Client: My target is the transcription factor Adf-1-like from Liolophura japonica: MPGQWSTEEIKQLICEVEERPTLWNVLVDEYRDRVKKSDSWKQVAEALNKEQCEVEKKFHTLRTQYAAEVKAEEKRKSGSEGVVKKSKWQYMEALSFVGAGMKKRQGSSSEVGPLYAC

The starting design is a 92-residue minibinder: QSLAEIEYNFNSGEFARLYFELQQALLENDEEKVQQLAEEFKQAMIESAEEEEYPEDFIEDQERISLDDYREIMQNKVDDYLEQLQEYEEQQ

Predicted starting complex, target first:
């Protein structure tokens, strides 16, 4: 069926995007360069043997769901139980680099570990 | 994983009402309500992204994501919840 994405294709998409900080890291200059960003999306599309618009759209959907899961986690911190419950969405951990890239450093730790890699 | 944790995770998030109402609309085969809920989810995501000061290109992406895609996001959340309940019941 057109437009269907397998779990393995989604995992590959996430890995390919993470390897290209131009697509997600607001701290790199190229993030604001639309030509270089489009070239990076083209490379992702080629790696997945899919159309560029298709991979862009799918990743935007994943990023939207990630943002919703982050917001849900934040709301749960104010719950009466006092226990923070992490999202159980299967892509939550793999997409964690998106959280770092979508928000500027605010109250950031001085410790930065290696970026998640496939 | 306890039943209380499964219920808390589903019922306590920012968008929990929308997920709950989608579950009910699906049970009733109310496609008009499903489309209405997808539109509400889209608007809620835009408002949340503006409040959290997300990058402008993230907000612009919300215009390119179709209502069917928003429905799929909510559907995945409902399906994950039902799967967790089924697994819990099978472990009893």
């Amino acid at each position: 069926m057109p437009g269907q994405w397998s779990t393995e294709e989604i995992k590959q998409l996430i890995c390919e995007v993470e390897e290209r900080p131009t697509l997600w890291n607001v701290l790199v200059d190229e993030y604001r360069d639309r030509v270089k960003k489009s070239d990076s999306w083209k490379q992702v599309a080629e790696a997945l043997n899919k159309e560029q618009c298709e991979v862009e759209k799918k990743f935007h959907t994943l990023r939207t769901q990630y943002a919703a899961e982050v917001k849900a986690e934040e709301k749960r911190k104010s719950g009466s139980e006092g226990v923070v419950k992490k999202s159980k969405w299967q892509y939550m951990e793999a997409l964690s680099f998106v959280g770092a890239g979508m928000k500027k450093r605010q109250g950031s730790s001085s410790e930065v570990g290696p970026l998640y890699a496939c | 994983q306890s039943l209380a944790e499964i219920e808390y995770n589903f019922n306590s998030g920012e968008f929990a009402r929308l997920y709950f109402e989608l579950q009910q609309a699906l049970l009733e085969n109310d496609e008009e309500k499903v489309q209405q809920l997808a539109e509400e989810f889209k608007q809620a995501m835009i408002e949340s992204a503006e409040e959290e000061e997300y990058p402008e290109d993230f907000i612009e992406d919300q215009e390119r994501i179709s209502l069917d895609d928003y429905r799929e996001i909510m559907q995945n959340k409902v399906d994950d919840y039902l799967e967790q309940l089924q697994e819990y019941e099978e472990q009893q």

How does it sit?

Consultant: Every structure and outcome here is computed, not measured. The binder lies along the target helix that includes Lys57 through Arg76. Binder Phe15, Met45, Phe58 and Ile73 cover a patch of small target residues: Thr61, Thr64, Ala67 and Ala68. Around them, acidic binder side chains pair with target Lys37, Lys57, Arg63, Lys71 and Lys103, while the binder's first helix meets target Arg76.

Client: What does the swap D80Q do? Binder Asp80, in helix 5, only grazes target Trp89.

Consultant: The design ranks about the same, so the swap is not kept. Gln80 rests against target Trp89 and hydrogen-bonds to its backbone, but binder Glu52 and Tyr54 lose target Lys103, which may cancel the gain.

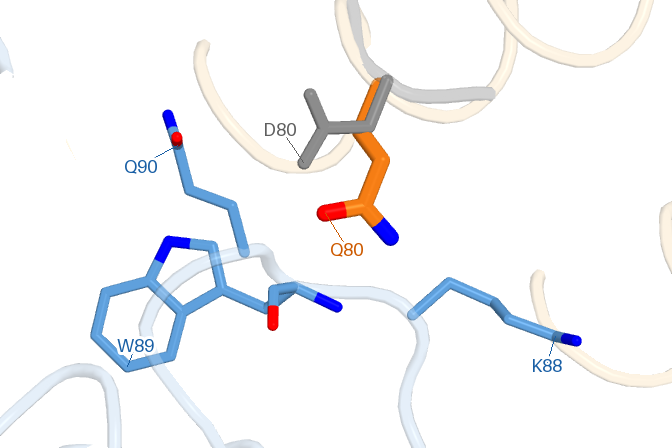
D80Q, with the old side chain gray, the new one orange, and target Lys88, Trp89 and Gln90 blue. Dashes in these pictures mark polar contacts in a single prediction; the text goes by what most predictions agree on, which may be fewer bonds.

Client: And D57G? Binder Asp57, in helix 4, lies against target Tyr31, hydrogen-bonds to it and forms a salt bridge with target Lys37.

Consultant: Predicted binding is essentially unchanged, and the starting design stays. Glycine hardly reaches target Tyr31, and some other contacts go, but a new salt bridge from binder Glu56 to target Arg32 may compensate.

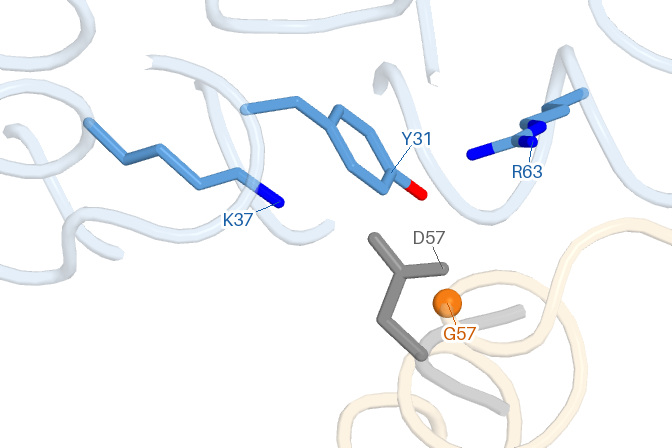
D57G beside target Tyr31, Lys37 and Arg63.

Client: How about F15M, Y54F and I73M together? In the binder's loops, Phe15 touches target Ala68 and Lys71, and Tyr54 touches target Ala67, Met102 and Lys103. Ile73, in helix 5, covers target Thr61, Thr64 and Gln65.

Consultant: That design comes out behind in the prediction. Met73 keeps those partners, but Met15 retains only target Lys71 and Phe54 only target Met102. The binder shifts, and its Tyr8 and Asn9 lose target Arg76. No single swap can be blamed.

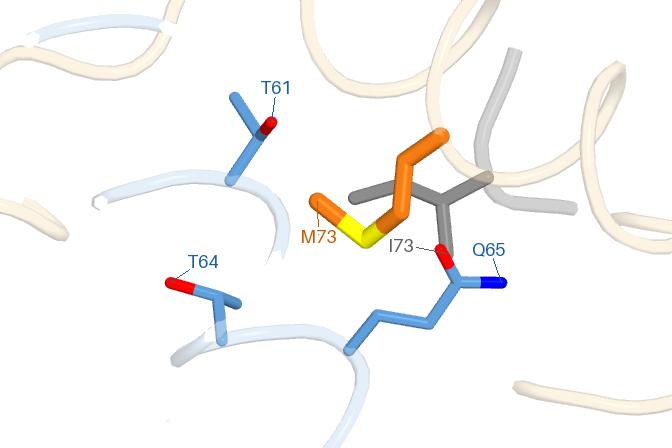
I73M against target Thr61, Thr64 and Gln65.

Client: What of D57E, F58D and Q84L? Binder Asp57 holds target Tyr31 and Lys37, and its neighbour Phe58 covers target Arg63, Thr64, Ala67 and Met102. Binder Gln84, in helix 5, has no lasting partner.

Consultant: It ranks level with the start and is set aside. Asp58 forms a salt bridge with target Arg63 and a hydrogen bond with target Tyr31, while Glu57 and Leu84 merely brush the target. The new polar contacts may offset the lost aromatic packing.

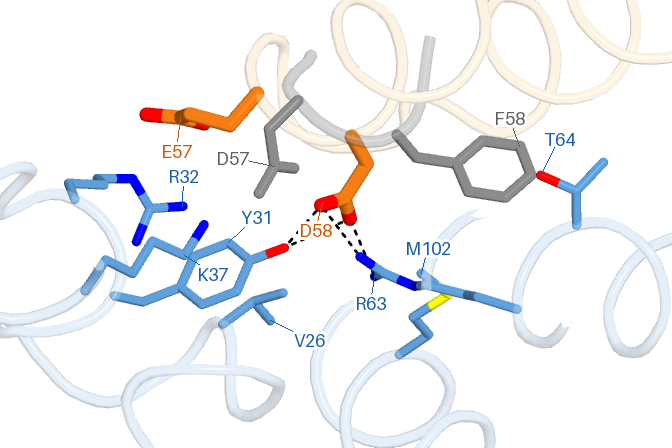
F58D and D57E near target Tyr31, Arg32, Lys37, Arg63 and Met102.

Client: Consider E60R, R64E and I73E. In binder helix 4, Glu60 has no stable contact and Arg64 skims target His60. Binder Ile73 sits over target Thr61, Thr64 and Gln65.

Consultant: This is predicted to bind far worse, and the binder cannot be placed reliably enough to read contacts. Burying a charge at position 73 is a plausible cost, though the two charge reversals could also matter.

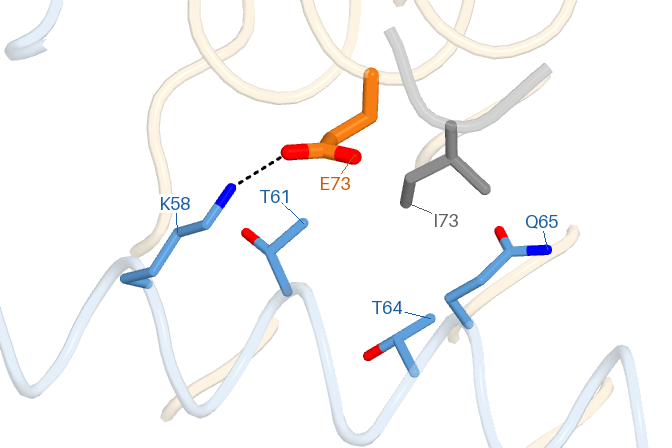
I73E with target Lys58, Thr61, Thr64 and Gln65.

Client: And E14L, P55I and F58L? In the binder's loops, Glu14 touches target Lys71, and Pro55 touches target Val26 and Met102. Binder Phe58 spans target Arg63, Thr64, Ala67 and Met102.

Consultant: They are predicted to weaken binding greatly, leaving no dependable arrangement. Losing proline may loosen its loop, and leucine offers less surface than phenylalanine, but the effects cannot be separated.

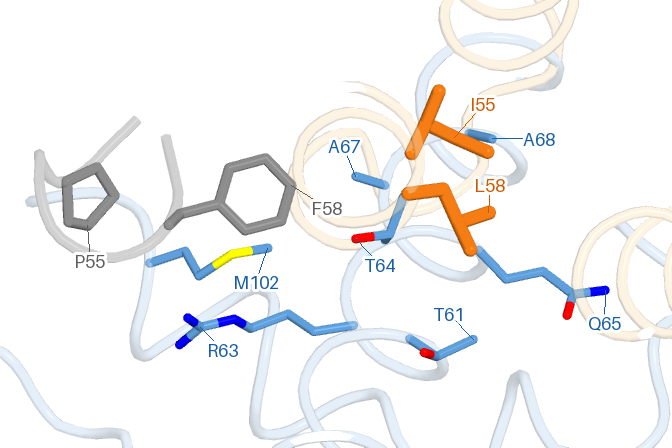
F58L and P55I overlaid on the earlier pose, near target Arg63, Thr64, Ala67 and Met102.

Client: What about E5D, I65L and D69E? Binder Glu5, in helix 1, has no regular partner. Ile65, in a binder loop, leans on target His60, and Asp69, in helix 5, pairs with target Lys57.

Consultant: This comes out ahead in the prediction and becomes the best design so far, so all three swaps carry forward. Asp5 gains a salt bridge with target Lys85, Leu65 stays on target His60, and Glu69 now lies along target Lys57 while keeping their salt bridge. The added charge pair and glutamate's longer reach may both help.

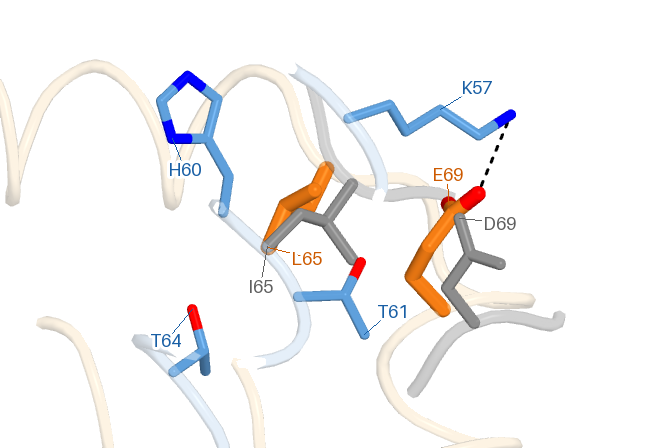
I65L and D69E beside target Lys57, His60, Thr61 and Thr64.

Client: From there, what does D80W do? Binder Asp80 still only grazes target Trp89.

Consultant: It ranks worse. Trp80 settles against target Lys88 and Gln90, and the binder shifts, losing links from its Asn9, Glu14 and Glu72 to target Arg76, Lys71 and Lys58, respectively. Accommodating the large ring seems to cost contacts elsewhere.

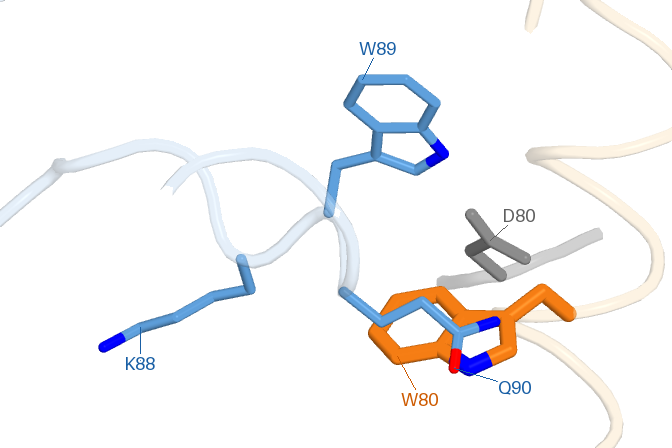
D80W near target Lys88, Trp89 and Gln90, with the old binder overlaid on the new pose.

Client: And S12G? Binder Ser12, in helix 1, rests against target Arg76.

Consultant: That is expected to be a weaker binder. Gly12 just brushes target Lys75, and the pose moves: binder Tyr19 gains contacts, but Tyr8 and Asn9 let go of target Arg76. Glycine's flexibility may unsettle the end of the helix.

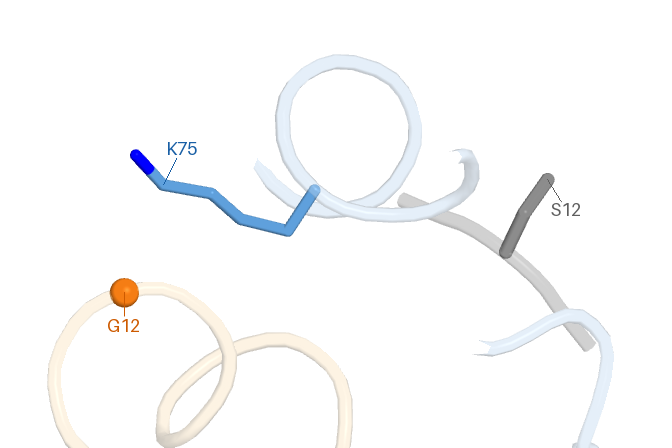
S12G near target Lys75, with the old binder overlaid on the new pose.

Client: How do M45W, F58E and E72Q fare? Binder Met45, in helix 3, covers target Thr64, Ala67 and Ala68. Binder Phe58 touches target Arg63 and Met102, and Glu72, in binder helix 5, pairs with target Lys58.

Consultant: The design falls far behind in the prediction, with no trustworthy placement. Tryptophan may be too bulky for that close fit, and Gln72 cannot form a salt bridge. An acid at 58 is tolerated in the F58D design, so Glu58 need not be the cause.

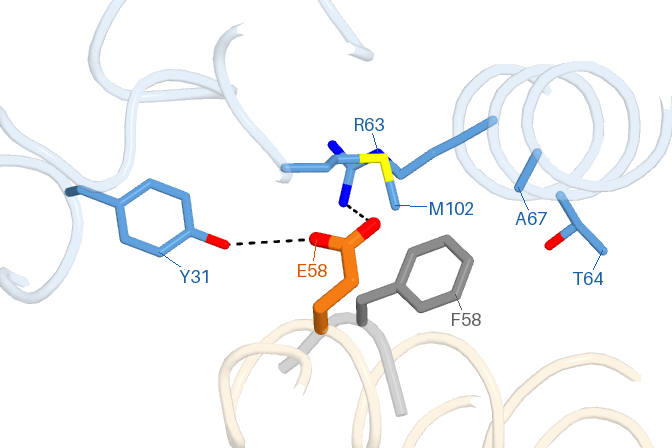
F58E among target Tyr31, Arg63, Thr64, Ala67 and Met102.

Client: What about E51W, L65Y and D80Y? Binder Glu51, in helix 3, skims target Lys71, while Leu65 leans on target His60 and Asp80 grazes target Trp89.

Consultant: It ranks far worse, and its position on the target is uncertain. Three larger aromatic side chains may crowd the interface, but there are no contacts to confirm that.

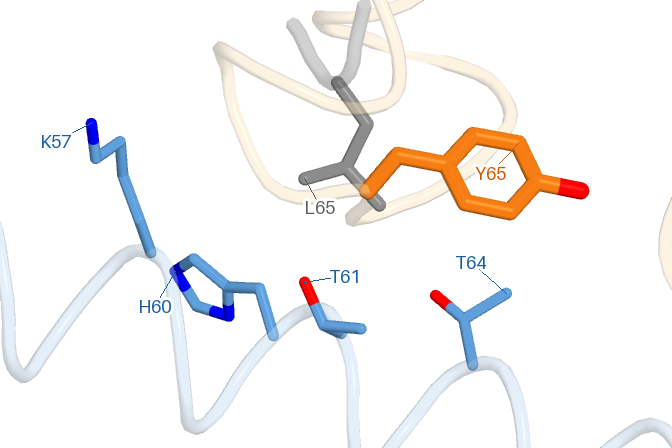
L65Y with target Lys57, His60, Thr61 and Thr64.

Client: And Y70R alone? Binder Tyr70, in helix 5, makes glancing contact with target Thr64.

Consultant: The prediction is about even, so tyrosine stays. Arg70 finds no lasting partner, while binder Leu65 picks up target Thr64. Position 70 appears to contribute little in this design.

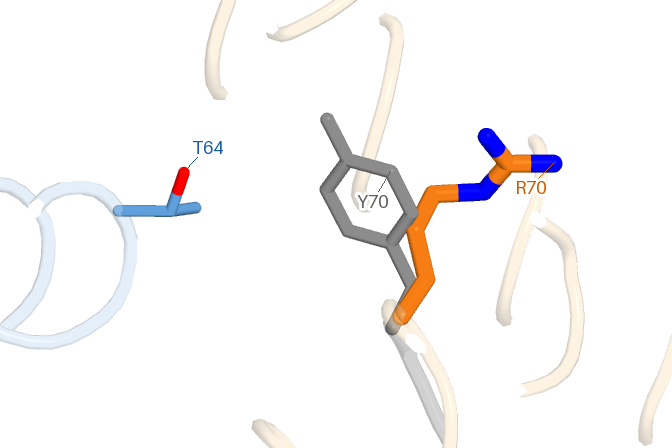
Y70R beside target Thr64.

Client: What does D57E do by itself? Binder Asp57 has its packing and hydrogen bond with target Tyr31, plus the salt bridge to target Lys37.

Consultant: It is predicted to strengthen binding and joins the best design so far. Glu57 keeps the same interactions, and binder Glu69 gains contact with target Thr61. The contacts explain little, especially since glycine here is about neutral in the starting design. Glutamate may simply suit the helix better.

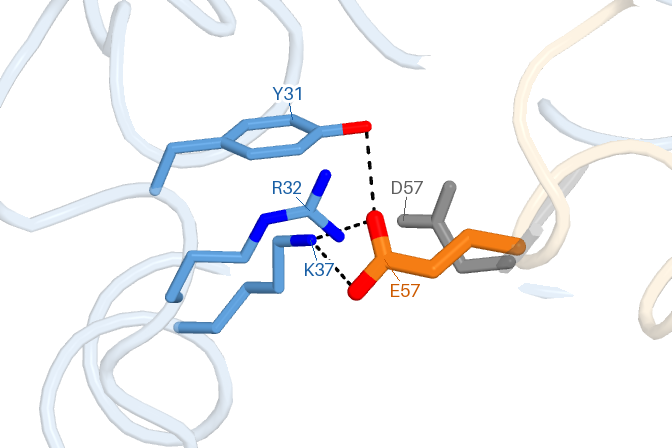
D57E with target Tyr31, Arg32 and Lys37.

Client: Then Y19H, E53M and F58L? Binder Tyr19, in helix 2, scarcely reaches target Ala68, and its loop residue Glu53 has no steady partner. Binder Phe58 lies on target Arg63 and Met102.

Consultant: This is expected to be a much weaker binder, with no clear pose. Both designs containing F58L rank far worse, which casts suspicion on leucine, although neither isolates it.

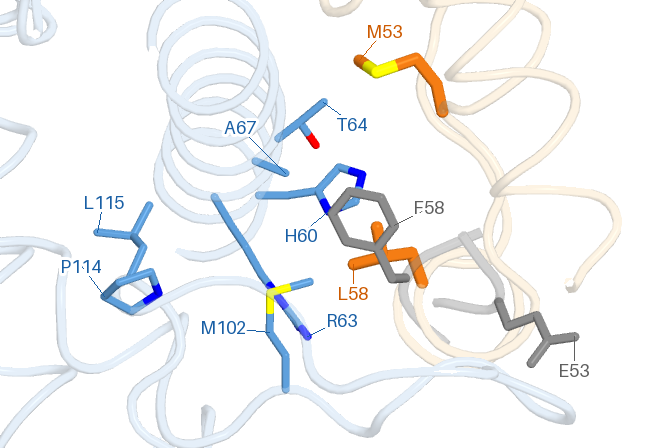
F58L and E53M near target His60, Arg63, Met102, Pro114 and Leu115.

Client: What of E14K, E52R and I73V? Binder Glu14 touches target Lys71 and pairs with target Lys75. Binder Glu52, in helix 3, pairs with target Lys71 but sits near target Glu74. Binder Ile73 covers target Thr61, Thr64 and Gln65.

Consultant: The design is predicted to bind far worse and has no reliable placement. Two new positive charges facing the target's lysines probably bring repulsion, and valine may fill less of isoleucine's space.

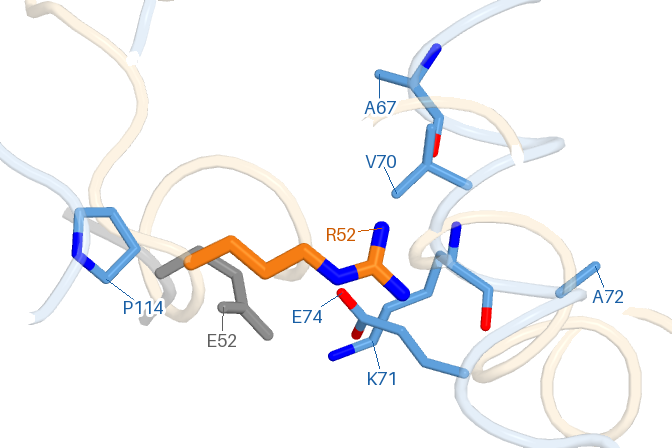
E52R overlaid on the earlier pose, near target Ala67, Val70, Lys71 and Glu74.

Client: And N9S, S12A and D80Q? In binder helix 1, Asn9 hydrogen-bonds to target Arg76 through both backbone and side chain, and Ser12 bonds to it too. Binder Asp80 has no stable contact here.

Consultant: It ranks better, and all three swaps enter the best design so far. Ser9 keeps the backbone bond, Ala12 lightly touches target Lys75 and Arg76, and Gln80 rests on target Trp89. Binder Tyr54, Tyr70 and Asn76 gain target Lys103, Thr64 and Gln65, respectively, while binder Gln62 loses target Thr64. Alanine may steady the helix where glycine would not. D80Q alone is about neutral in the starting design, so the credit stays with the combination.

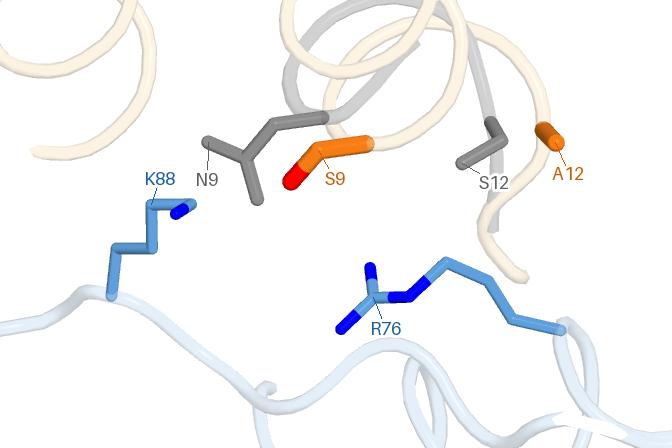
N9S and S12A with target Arg76 and Lys88.

Client: How about A12M, Y70F and E72G? Binder Ala12 skims target Lys75 and Arg76, binder Tyr70 lies against target Thr64, and binder Glu72 pairs with target Lys58.

Consultant: It comes out far behind in the prediction, without a credible pose. Gly72 removes a charge partner and may destabilize helix 5, while Met12 may crowd the target. The missing tyrosine hydroxyl could also matter.

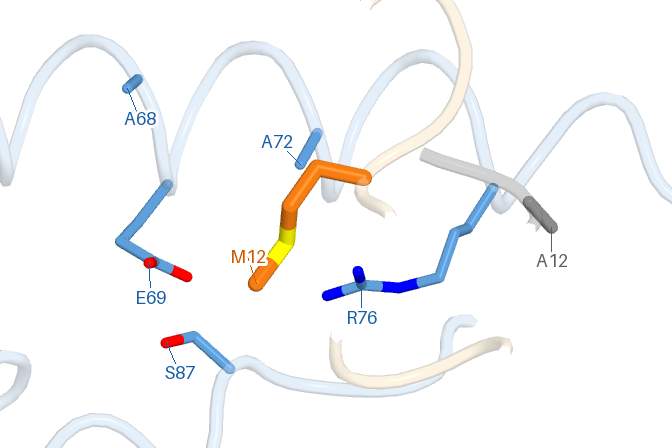
A12M overlaid on the earlier pose, near target Ala68, Glu69, Ala72 and Arg76.

Client: And G13M, Y54G and Q84M? Gly13, in a binder loop, brushes target Ala72 and Lys75. Binder Tyr54 covers target Met102 and Lys103, and binder Gln84 grazes target Lys88.

Consultant: These are predicted to weaken binding sharply, and the placement is again uncertain. Removing the ring at 54 probably sacrifices packing, and the loop at 13 may need glycine's small size or flexibility.

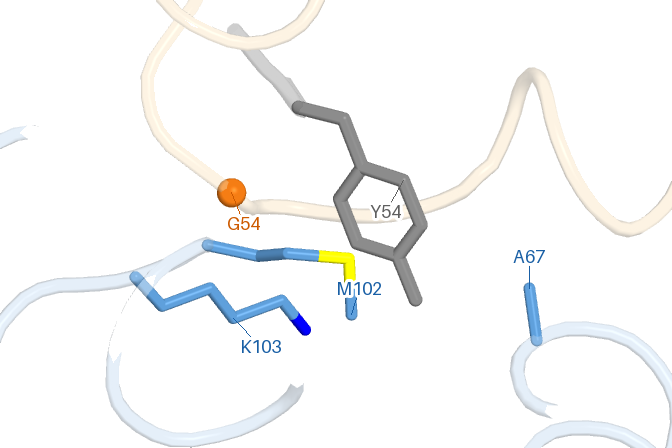
Y54G overlaid on the earlier pose, beside target Ala67, Met102 and Lys103.

Client: Which design is best overall?

Consultant: The one carrying E5D, N9S, S12A, D57E, I65L, D69E and D80Q. It ranks far better than the start, and its interface is predicted with confidence.

Its sequence is: QSLADIEYSFNAGEFARLYFELQQALLENDEEKVQQLAEEFKQAMIESAEEEEYPEEFIEDQERLSLDEYREIMQNKVDQYLEQLQEYEEQQ

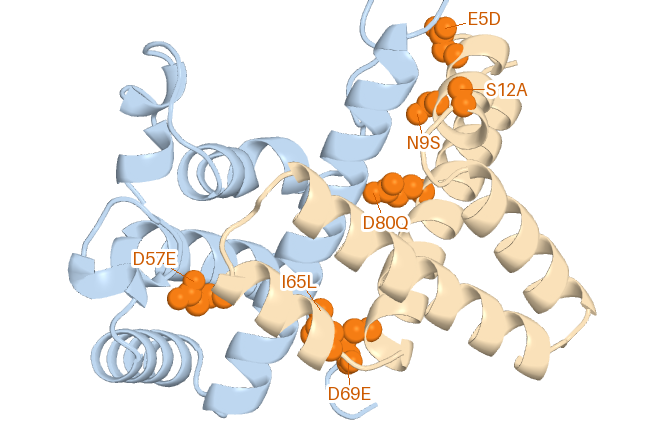
The whole final complex, with the target pale blue, the binder pale orange and the side chains that differ from the start as orange spheres.

Client: So what does this target want from a binder?

Consultant: The predictions favor a snug hydrophobic centre. Binder Phe15, Met45 and Ile73 cover the target's threonine and alanine patch, binder Tyr54, Pro55 and Phe58 gather around target Met102, and binder Leu65 meets target His60. Most of these are changed only in groups, so their individual weight is uncertain.

Around that centre, they favor acids facing the target's positive charges: binder Asp5 with target Lys85, Glu52 with target Lys71 and Lys103, Asp61 with target Arg63, Glu69 with target Lys57, and Glu72 with target Lys58. Glutamate is preferred at binder position 57, beside target Tyr31. Position 12 suits a small residue other than glycine, and glutamine fits at 80, against target Trp89.

The predicted gains come from modest swaps that preserve this arrangement. The predictions argue against tryptophan at binder position 80 and, less directly, against bulky aromatics at 45, 51 or 65, positive charges at 14 or 52, a charge at 73, leucine at 58, and stripping away the ring at 54 or the acid at 72.